# Fitting a nanobody to an acidic site on a SiaC family protein

A surface crowded with carboxylates is costly to cover, because each buried charge needs a partner to replace the water it loses. This site on the SiaC family regulatory phosphoprotein domain-containing protein from Chloracidobacterium posed that problem, with hydrophobic and basic side chains mixed among its acids.

Target sequence: MQTLYIEKTKATPRIAFDAATGILNMEGDSYPENAMHFYQPVLDWLSLYLIESFTPITLNFRLDYFNTSSSKCIITILEMVEHAVKAGRTVTLNWHYYEDDDDMREHGEEFAEDFSIPFKFVAIPS

Starting nanobody: QVQLQESGGGLVQAGGSLRLSCTTSGFTFSIYKLSWFRQAPGEEREFVGRIRLSDGDTRYADSVKGRFTISRDNAKNTFYLQMNSLKTEDTAVYYCAAFDRSIFQKYWGQGTQVTVSS

The two are predicted to dock like this:
């Protein structure tokens, strides 16, 4: 299964999902005008990956900002991963936030309450 | 307007049981879960558990897992926290909270005191 790579833009995050290592990276800003159009390839890739592989997953989020429509797509990603966790897959989610960004930290905390996925919170020096 | 009101707190002996209620109104489709928190004097507010509204999935803090159970009664717009095998360290003010994930807004009840005596 090929690596999913999407180059970062001003309005969309970098996507680097590697099936061979199980390292799934998302970083940058997310406020596309059509969030589903941007995220659909990510969701399609992840759907196939979760069917074809059982290797441990390391999911790394390093988002500087995301809007409401992006949060809905992120929630869909987390729902898919939670289903895999409940089926016995080993997953670790690393939620990165800048030390001075209370909002981003709180967003991660809300997701950790919502989903039965192991979260680790990683503070990044501002 | 989202409103939450806890009730059912009180004094109970260690090893006993208590059921808290959270009566809700004004929930929108953006309200994703109902959570319970607690706060002991001089401590930060601590997560206890939550029920997800879409499928009823529950999640609990390790300190209460196996002793506490969250349930809902849709007909009464009420959520419950059943607390069994209570310990003195469970003494706290208990809050229910709802989260609107479309605007990232958390709504809190006023809290109900639970005191577990030895």
């Amino acid at each position: 299964m090929q690596t999913l790579y999407i180059e970062k833009t001003k309005a969309t995050p970098r996507i680097a999902f590697d099936a061979a290592t199980g390292i799934l990276n998302m970083e940058g800003d997310s406020y596309p005008e059509n969030a589903m159009h941007f995220y659909q390839p990510v969701l399609d890739w992840l759907s196939l990956y979760l069917i074809e592989s059982f290797t441990p997953i390391t999911l790394n989020f390093r988002l500087d900002y995301f809007n409401t429509s992006s949060s809905k797509c992120i929630i869909t990603i987390l729902e898919m991963v939670e289903h895999a966790v409940k089926a016995g897959r080993t997953v670790t989610l690393n939620w990165h936030y800048y030390e001075d960004d209370d909002d981003m930290r709180e967003h991660g905390e809300e997701f950790a309450e919502d989903f039965s996925i192991p979260f680790k919170f990683v503070a990044i020096p501002s | 307007q989202v409103q939450l009101q806890e009730s059912g707190g009180g004094l109970v002996q260690a090893g006993g049981s208590l059921r808290l209620s959270c009566t809700t109104s004004g929930f929108t489709f953006s309200i994703y879960k109902l959570s319970w928190f607690r706060q002991a004097p001089g401590e930060e507010r601590e997560f206890v558990g939550r029920i997800r509204l879409s499928d009823g999935d529950t999640r609990y803090a390790d300190s209460v897992k196996g002793r506490f159970t969250i349930s809902r009664d849709n007909a009464k717009n009420t959520f419950y926290l059943q607390m069994n095998s209570l310990k003195t360290e469970d003494t706290a003010v208990y809050y229910c909270a709802a989260f609107d994930r479309s605007i990232f807004q958390k709504y809190w009840g006023q809290g109900t005191q639970v005191t577990v005596s030895s």

All structures and binding outcomes here were computed, and none was measured. Numbering runs sequentially along each chain and follows no antibody scheme. Every swap was made in the binder, and each mutant was compared with its parent, the best design up to then.

## 1. Asp57→Tyr/Phe104→Val

Asp57 in CDR2 and Phe104 in CDR3 had no assignable contacts, since the starting nanobody could not be placed reliably. On this prediction, the swaps weakened binding. The mutant's placement was also uncertain, so contacts offered no explanation.

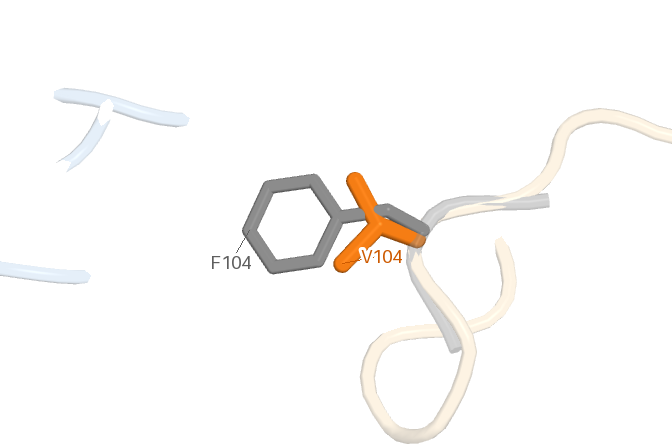
Phe104→Val, with the old binder laid onto the new pose, the old side chain gray, the new one orange, and no target residue (blue elsewhere) close enough to draw. Here and below, any dashes link polar atoms that lie close in one sampled model; the text goes by what most predictions agree on, which may be fewer bonds.

## 2. Arg101→Tyr

Arg101 in CDR3 likewise had no known partners. The binder carrying tyrosine there was predicted to outperform the parent, and replaced it. Tyr101 rested against target Ile75 in a now well-defined complex, suggesting that a ring suited this hydrophobic spot better than a charge.

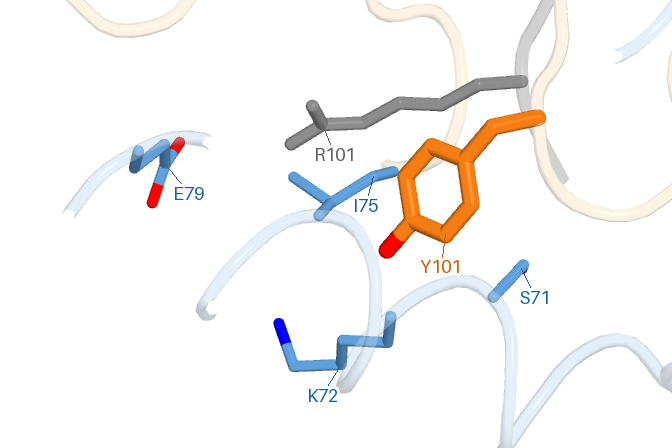
Arg101→Tyr beside target Ser71, Lys72, Ile75 and Glu79.

## 3. Arg50→His

Arg50 in CDR2 lay against target Asp114 and hydrogen-bonded to its backbone. Predicted binding with histidine worsened. No reliable pose emerged, perhaps because the shorter side chain could not reach that backbone.

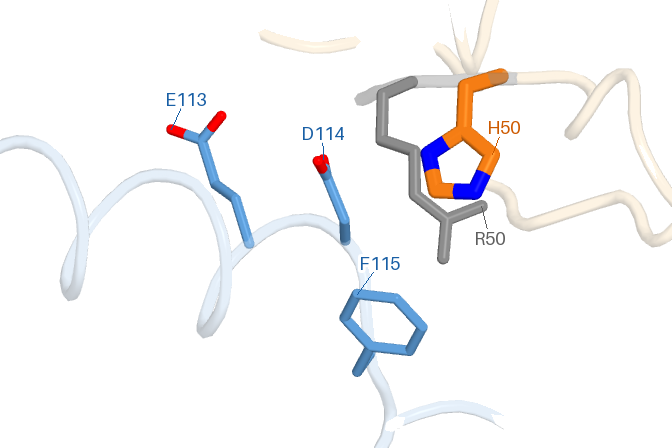
Arg50→His beside target Glu113, Asp114 and Phe115.

## 4. Lys33→His/Arg50→Tyr/Lys106→Tyr

Lys33 in CDR1 formed salt bridges with target Glu110, Glu113 and Asp114. Lys106 in CDR3 shared the first two, while Arg50 touched the third. As modelled, the swaps made binding far weaker and the pose uncertain. Removing three positive charges probably left the acids poorly compensated.

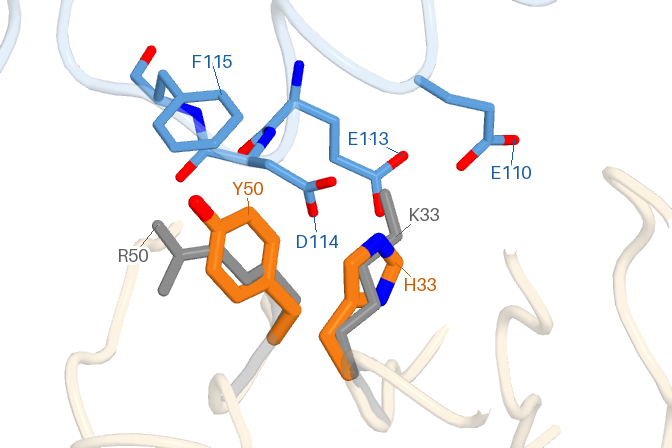
Lys33→His/Arg50→Tyr laid onto the parent's pose, near target Glu110, Glu113 and Asp114.

## 5. Arg52→Tyr/Lys106→Gly

Arg52 in CDR2 paired with target Glu82 and bonded to the Asp114 backbone, though near the like-charged Lys86. Binder Lys106 bridged target Glu110 and Glu113. This mutant fell far below the parent in predicted binding. It had no dependable pose, and either lost charge could have been responsible.

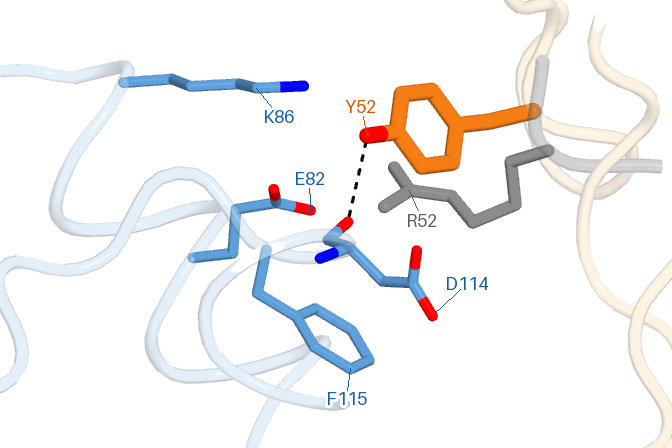
Arg52→Tyr beside target Glu82, Lys86 and Asp114.

## 6. Lys33→Tyr/Asp57→Tyr/Phe99→Tyr

Lys33 engaged the acid cluster, Asp57 paired with target Lys86, and Phe99 in CDR3 leaned on target Glu110. Computed binding with three tyrosines worsened sharply. The complex became uncertain, plausibly through lost salt bridges or added bulk.

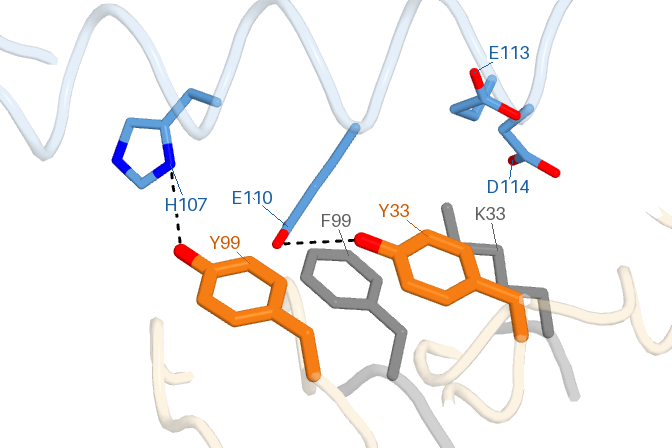
Lys33→Tyr/Phe99→Tyr beside target His107, Glu110, Glu113 and Asp114.

## 7. Arg52→His/Asp57→Trp

Arg52 and Asp57 formed complementary charge pairs with target Glu82 and Lys86, respectively. On this prediction, replacing both made binding far weaker. No pose was trustworthy, and presumably neither ring could reproduce the pairing.

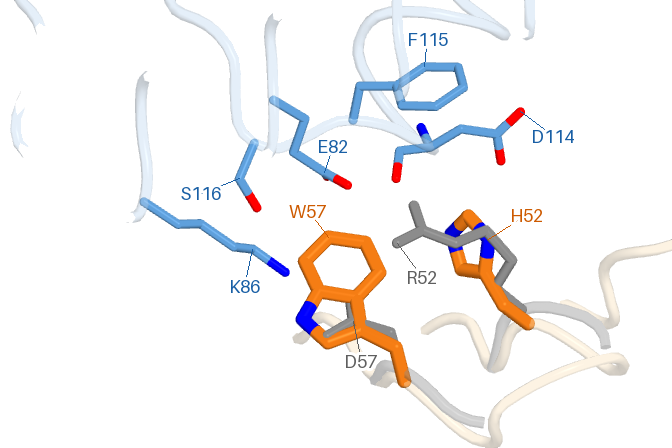
Arg52→His/Asp57→Trp laid onto the parent's pose, near target Glu82, Lys86 and Asp114.

## 8. Phe104→Gln

Phe104 nestled among target Phe66, His107 and Phe111. The binder carrying glutamine there was predicted to underperform the parent. Its placement became doubtful, suggesting that a flexible amide anchored less well in this aromatic patch.

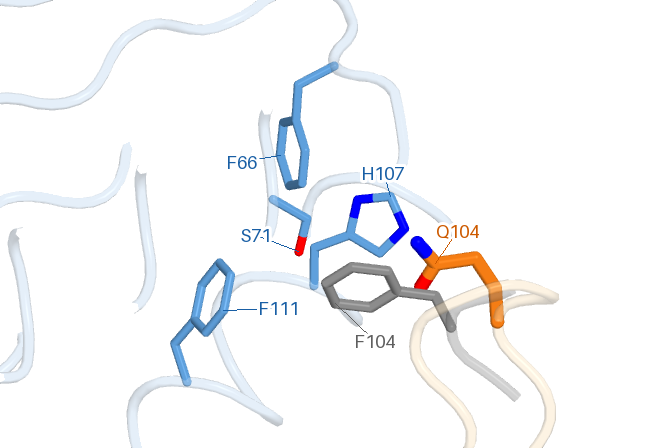
Phe104→Gln beside target Phe66, Ser71, His107 and Phe111.

## 9. Lys33→Tyr/Lys106→Tyr

Both lysines bridged target Glu110 and Glu113, and Lys33 also reached target Asp114. Modelled binding with the two tyrosines worsened greatly, leaving no credible pose. Since Arg50 remained, unlike in mutant 4, at least one lysine appeared important in itself.

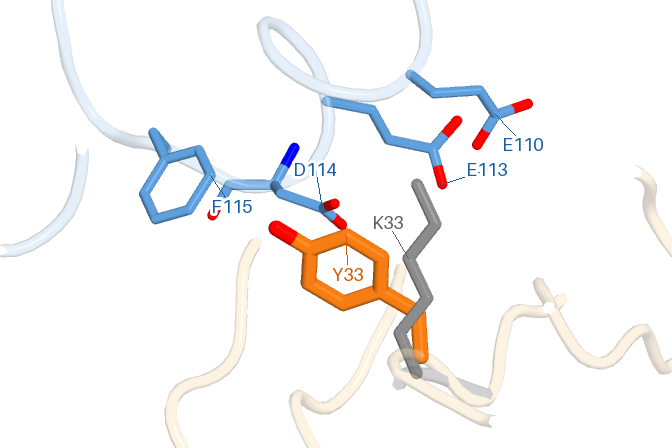
Lys33→Tyr laid onto the parent's pose, near target Glu110, Glu113 and Asp114.

## 10. Asp57→Tyr/Arg59→Lys

Asp57 paired with target Lys86, while Arg59 in CDR2 hydrogen-bonded to the target backbone at Ala112, Glu113 and Phe115. As computed, the swaps made binding weaker and the pose unreliable. Lysine keeps arginine's charge but lacks its broad array of donors, which may have mattered, as may the lost aspartate.

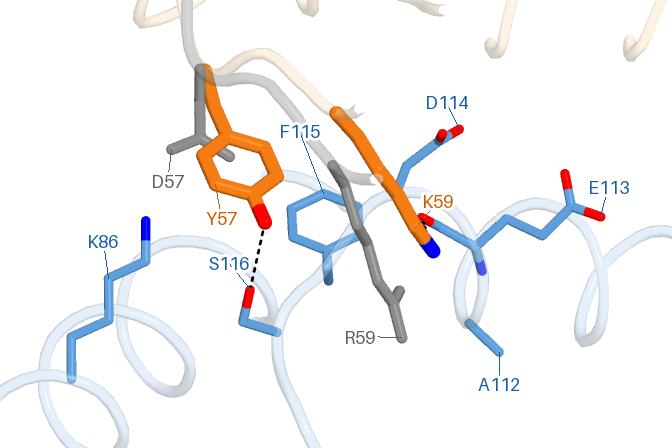
Asp57→Tyr/Arg59→Lys beside target Lys86, Ala112, Glu113 and Phe115.

## 11. Phe99→Arg

Phe99 lay against target Glu110. The binder carrying arginine there roughly matched the parent in predicted binding and was not kept. Arg99 preserved that contact and added a salt bridge, but among other shifts, binder Lys33, Ser35 and Phe47 lost interactions with target Glu113. Gains and losses may have cancelled.

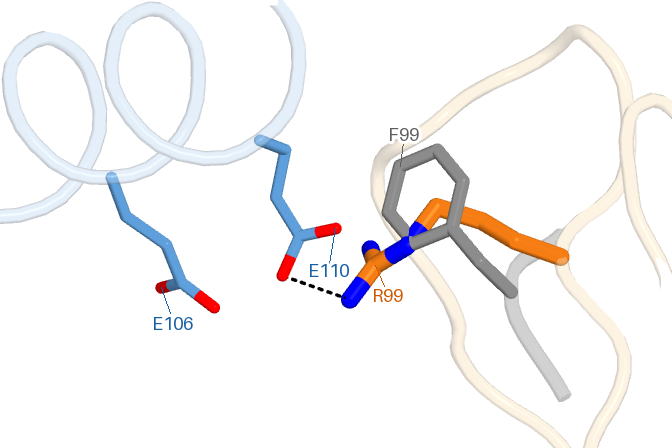
Phe99→Arg beside target Glu106 and Glu110.

## 12. Lys33→Arg/Phe104→Gln

Lys33 bridged three target acids and bonded to the Glu110 backbone, while Phe104 occupied the aromatic patch. Predicted binding with these swaps improved greatly, and the mutant became the parent.

Arg33 kept lysine's interactions and packed against all three acids, where lysine had packed only against target Asp114. Gln104 touched and hydrogen-bonded to target His107, and binder Phe37 and Tyr101 gained contacts. Because Phe104→Gln alone had been unfavorable, the credit pointed to Arg33, whose flat guanidinium group probably spanned the cluster better.

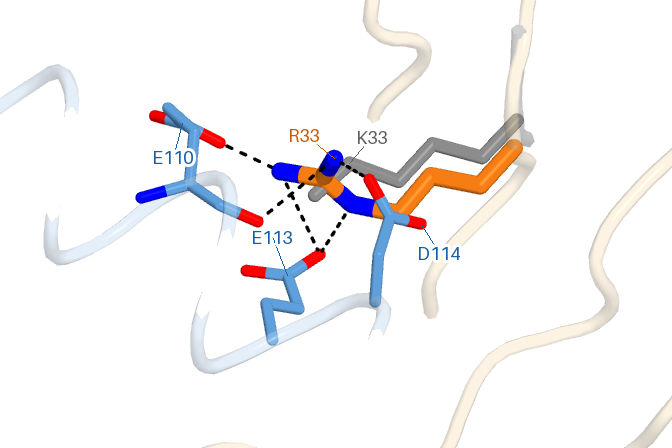
Lys33→Arg beside target Glu110, Glu113 and Asp114.

## 13. Tyr32→Lys/Gln105→Lys

Tyr32 in CDR1 touched target Ile75, Asp114 and Phe115 and hydrogen-bonded to Glu79, whereas Gln105 in CDR3 had no consistent partner. On this prediction, the lysines made binding far weaker. The pose was unresolved, and losing the tyrosine's packing seemed the likelier cause.

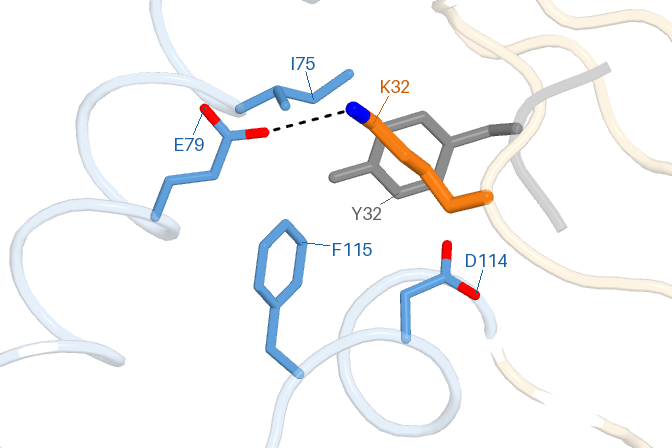
Tyr32→Lys beside target Ile75, Glu79, Asp114 and Phe115.

## 14. Arg52→Glu/Phe99→Arg

Arg52 paired with target Glu82, and Phe99 touched target Glu110. The binder carrying both swaps was predicted to underperform the parent by a wide margin, with no secure pose. Phe99→Arg had been neutral in an earlier parent, so suspicion fell on Glu52, which could repel target Glu82.

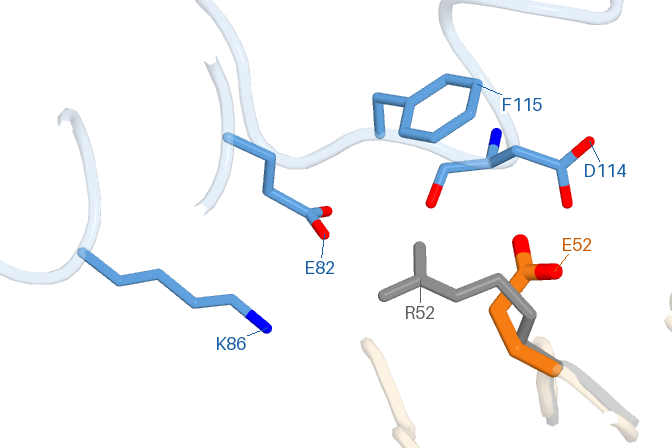
Arg52→Glu laid onto the parent's pose, near target Glu82, Lys86 and Asp114.

## 15. Arg50→Asn/Phe99→Ile/Ser102→Gly

Arg50 bonded to the target backbone at Glu113 and Asp114, Phe99 touched target Glu110, and the backbone of Ser102 in CDR3 bonded to target Thr68. Modelled binding with these swaps worsened sharply.

Ile99 and Gly102 preserved their contacts, but Asn50 kept only the Glu113 bond, and binder Arg33 traded target Glu110 for Glu82. Shortening residue 50 may have disturbed the network, although no swap was tested alone.

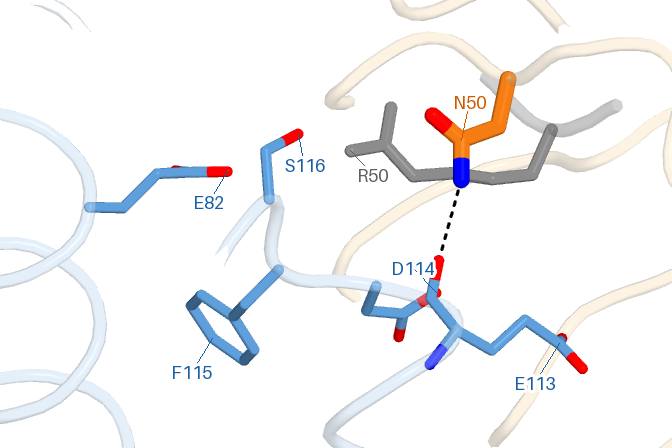
Arg50→Asn beside target Glu82, Glu113 and Asp114.

## 16. Phe29→Ser/Ser102→Asp/Gln104→Phe

Phe29 in CDR1 made no lasting contact, Ser102 bonded to target Thr68, and Gln104 engaged only target His107. As computed, the swaps made binding stronger, and all three were carried forward.

Ser29 also lacked a steady partner. Asp102 kept the backbone bond, packed against target Thr68 and formed a salt bridge with Lys72, while the restored Phe104 touched target Phe66, Ser71, His107, Glu110 and Phe111. Together these gains probably outweighed a few contacts lost elsewhere with Glu110.

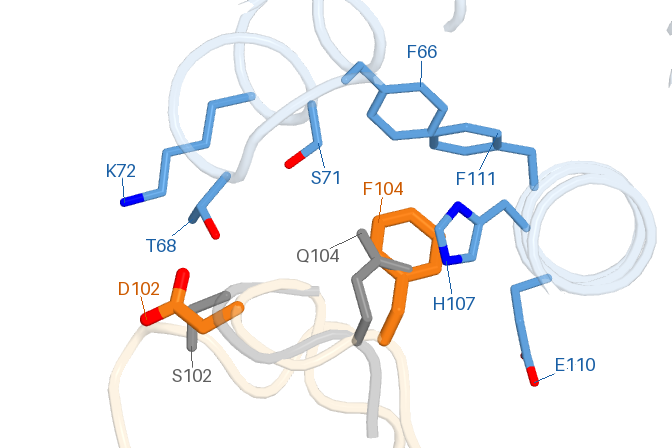
Ser102→Asp/Gln104→Phe beside target Phe66, Thr68, Lys72, His107 and Phe111.

## 17. Ser35→Lys

Ser35 in CDR1 hydrogen-bonded to target Glu113. Predicted binding with lysine worsened greatly. Lys35 bridged target Glu110, Glu113 and Asp114, but binder Arg33 lost its bonds to Glu110, and binder Arg50 came near target Glu82 and the like-charged Lys86. The lysine apparently competed for acids that already had partners.

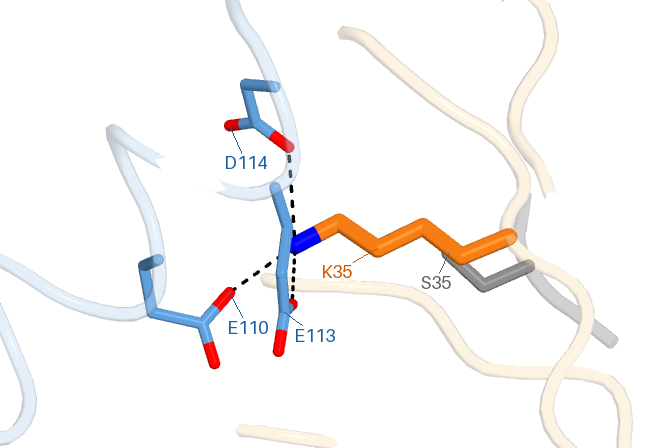
Ser35→Lys beside target Glu110, Glu113 and Asp114.

## What this target wants from a binder

Mutant 16 was the best design, predicted to bind far better than the start and with a confidently modelled interface. Its net changes were Phe29→Ser/Lys33→Arg/Arg101→Tyr/Ser102→Asp.

Final nanobody: QVQLQESGGGLVQAGGSLRLSCTTSGFTSSIYRLSWFRQAPGEEREFVGRIRLSDGDTRYADSVKGRFTISRDNAKNTFYLQMNSLKTEDTAVYYCAAFDYDIFQKYWGQGTQVTVSS

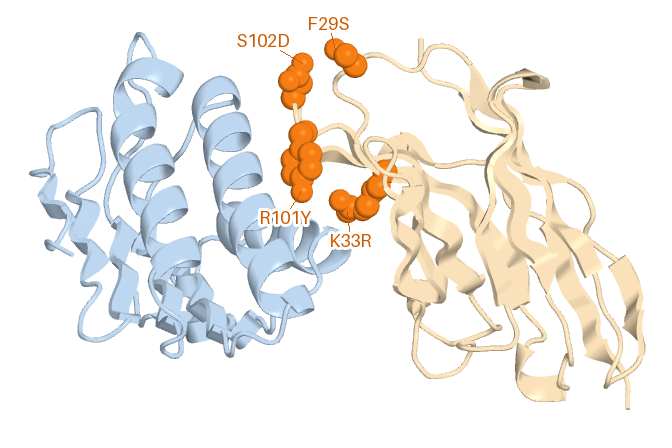
The final complex, with the target pale blue, the binder pale orange and side chains differing from the start as orange spheres.

The predictions favored well-placed positive charges against target Glu110, Glu113 and Asp114, supplied by binder Arg33 and Lys106 with a small Ser35 alongside. In CDR2 they favored arginines at 50, 52 and 59, long enough to reach the target backbone. Binder aspartates at 57 and 102 complemented target Lys86 and Lys72, although neither was tested alone. Aromatic rings suited the hydrophobic parts, with binder Tyr32 and Tyr101 on target Ile75, and binder Phe104 among target Phe66, His107 and Phe111.

The predictions argued against replacing the acid-facing basic residues with rings, shortening Arg50 or reversing the charge at 52. They also discouraged adding positive charge simply because the site is acidic: new salt bridges brought no net benefit from binder position 99, and came with a large predicted loss from position 35.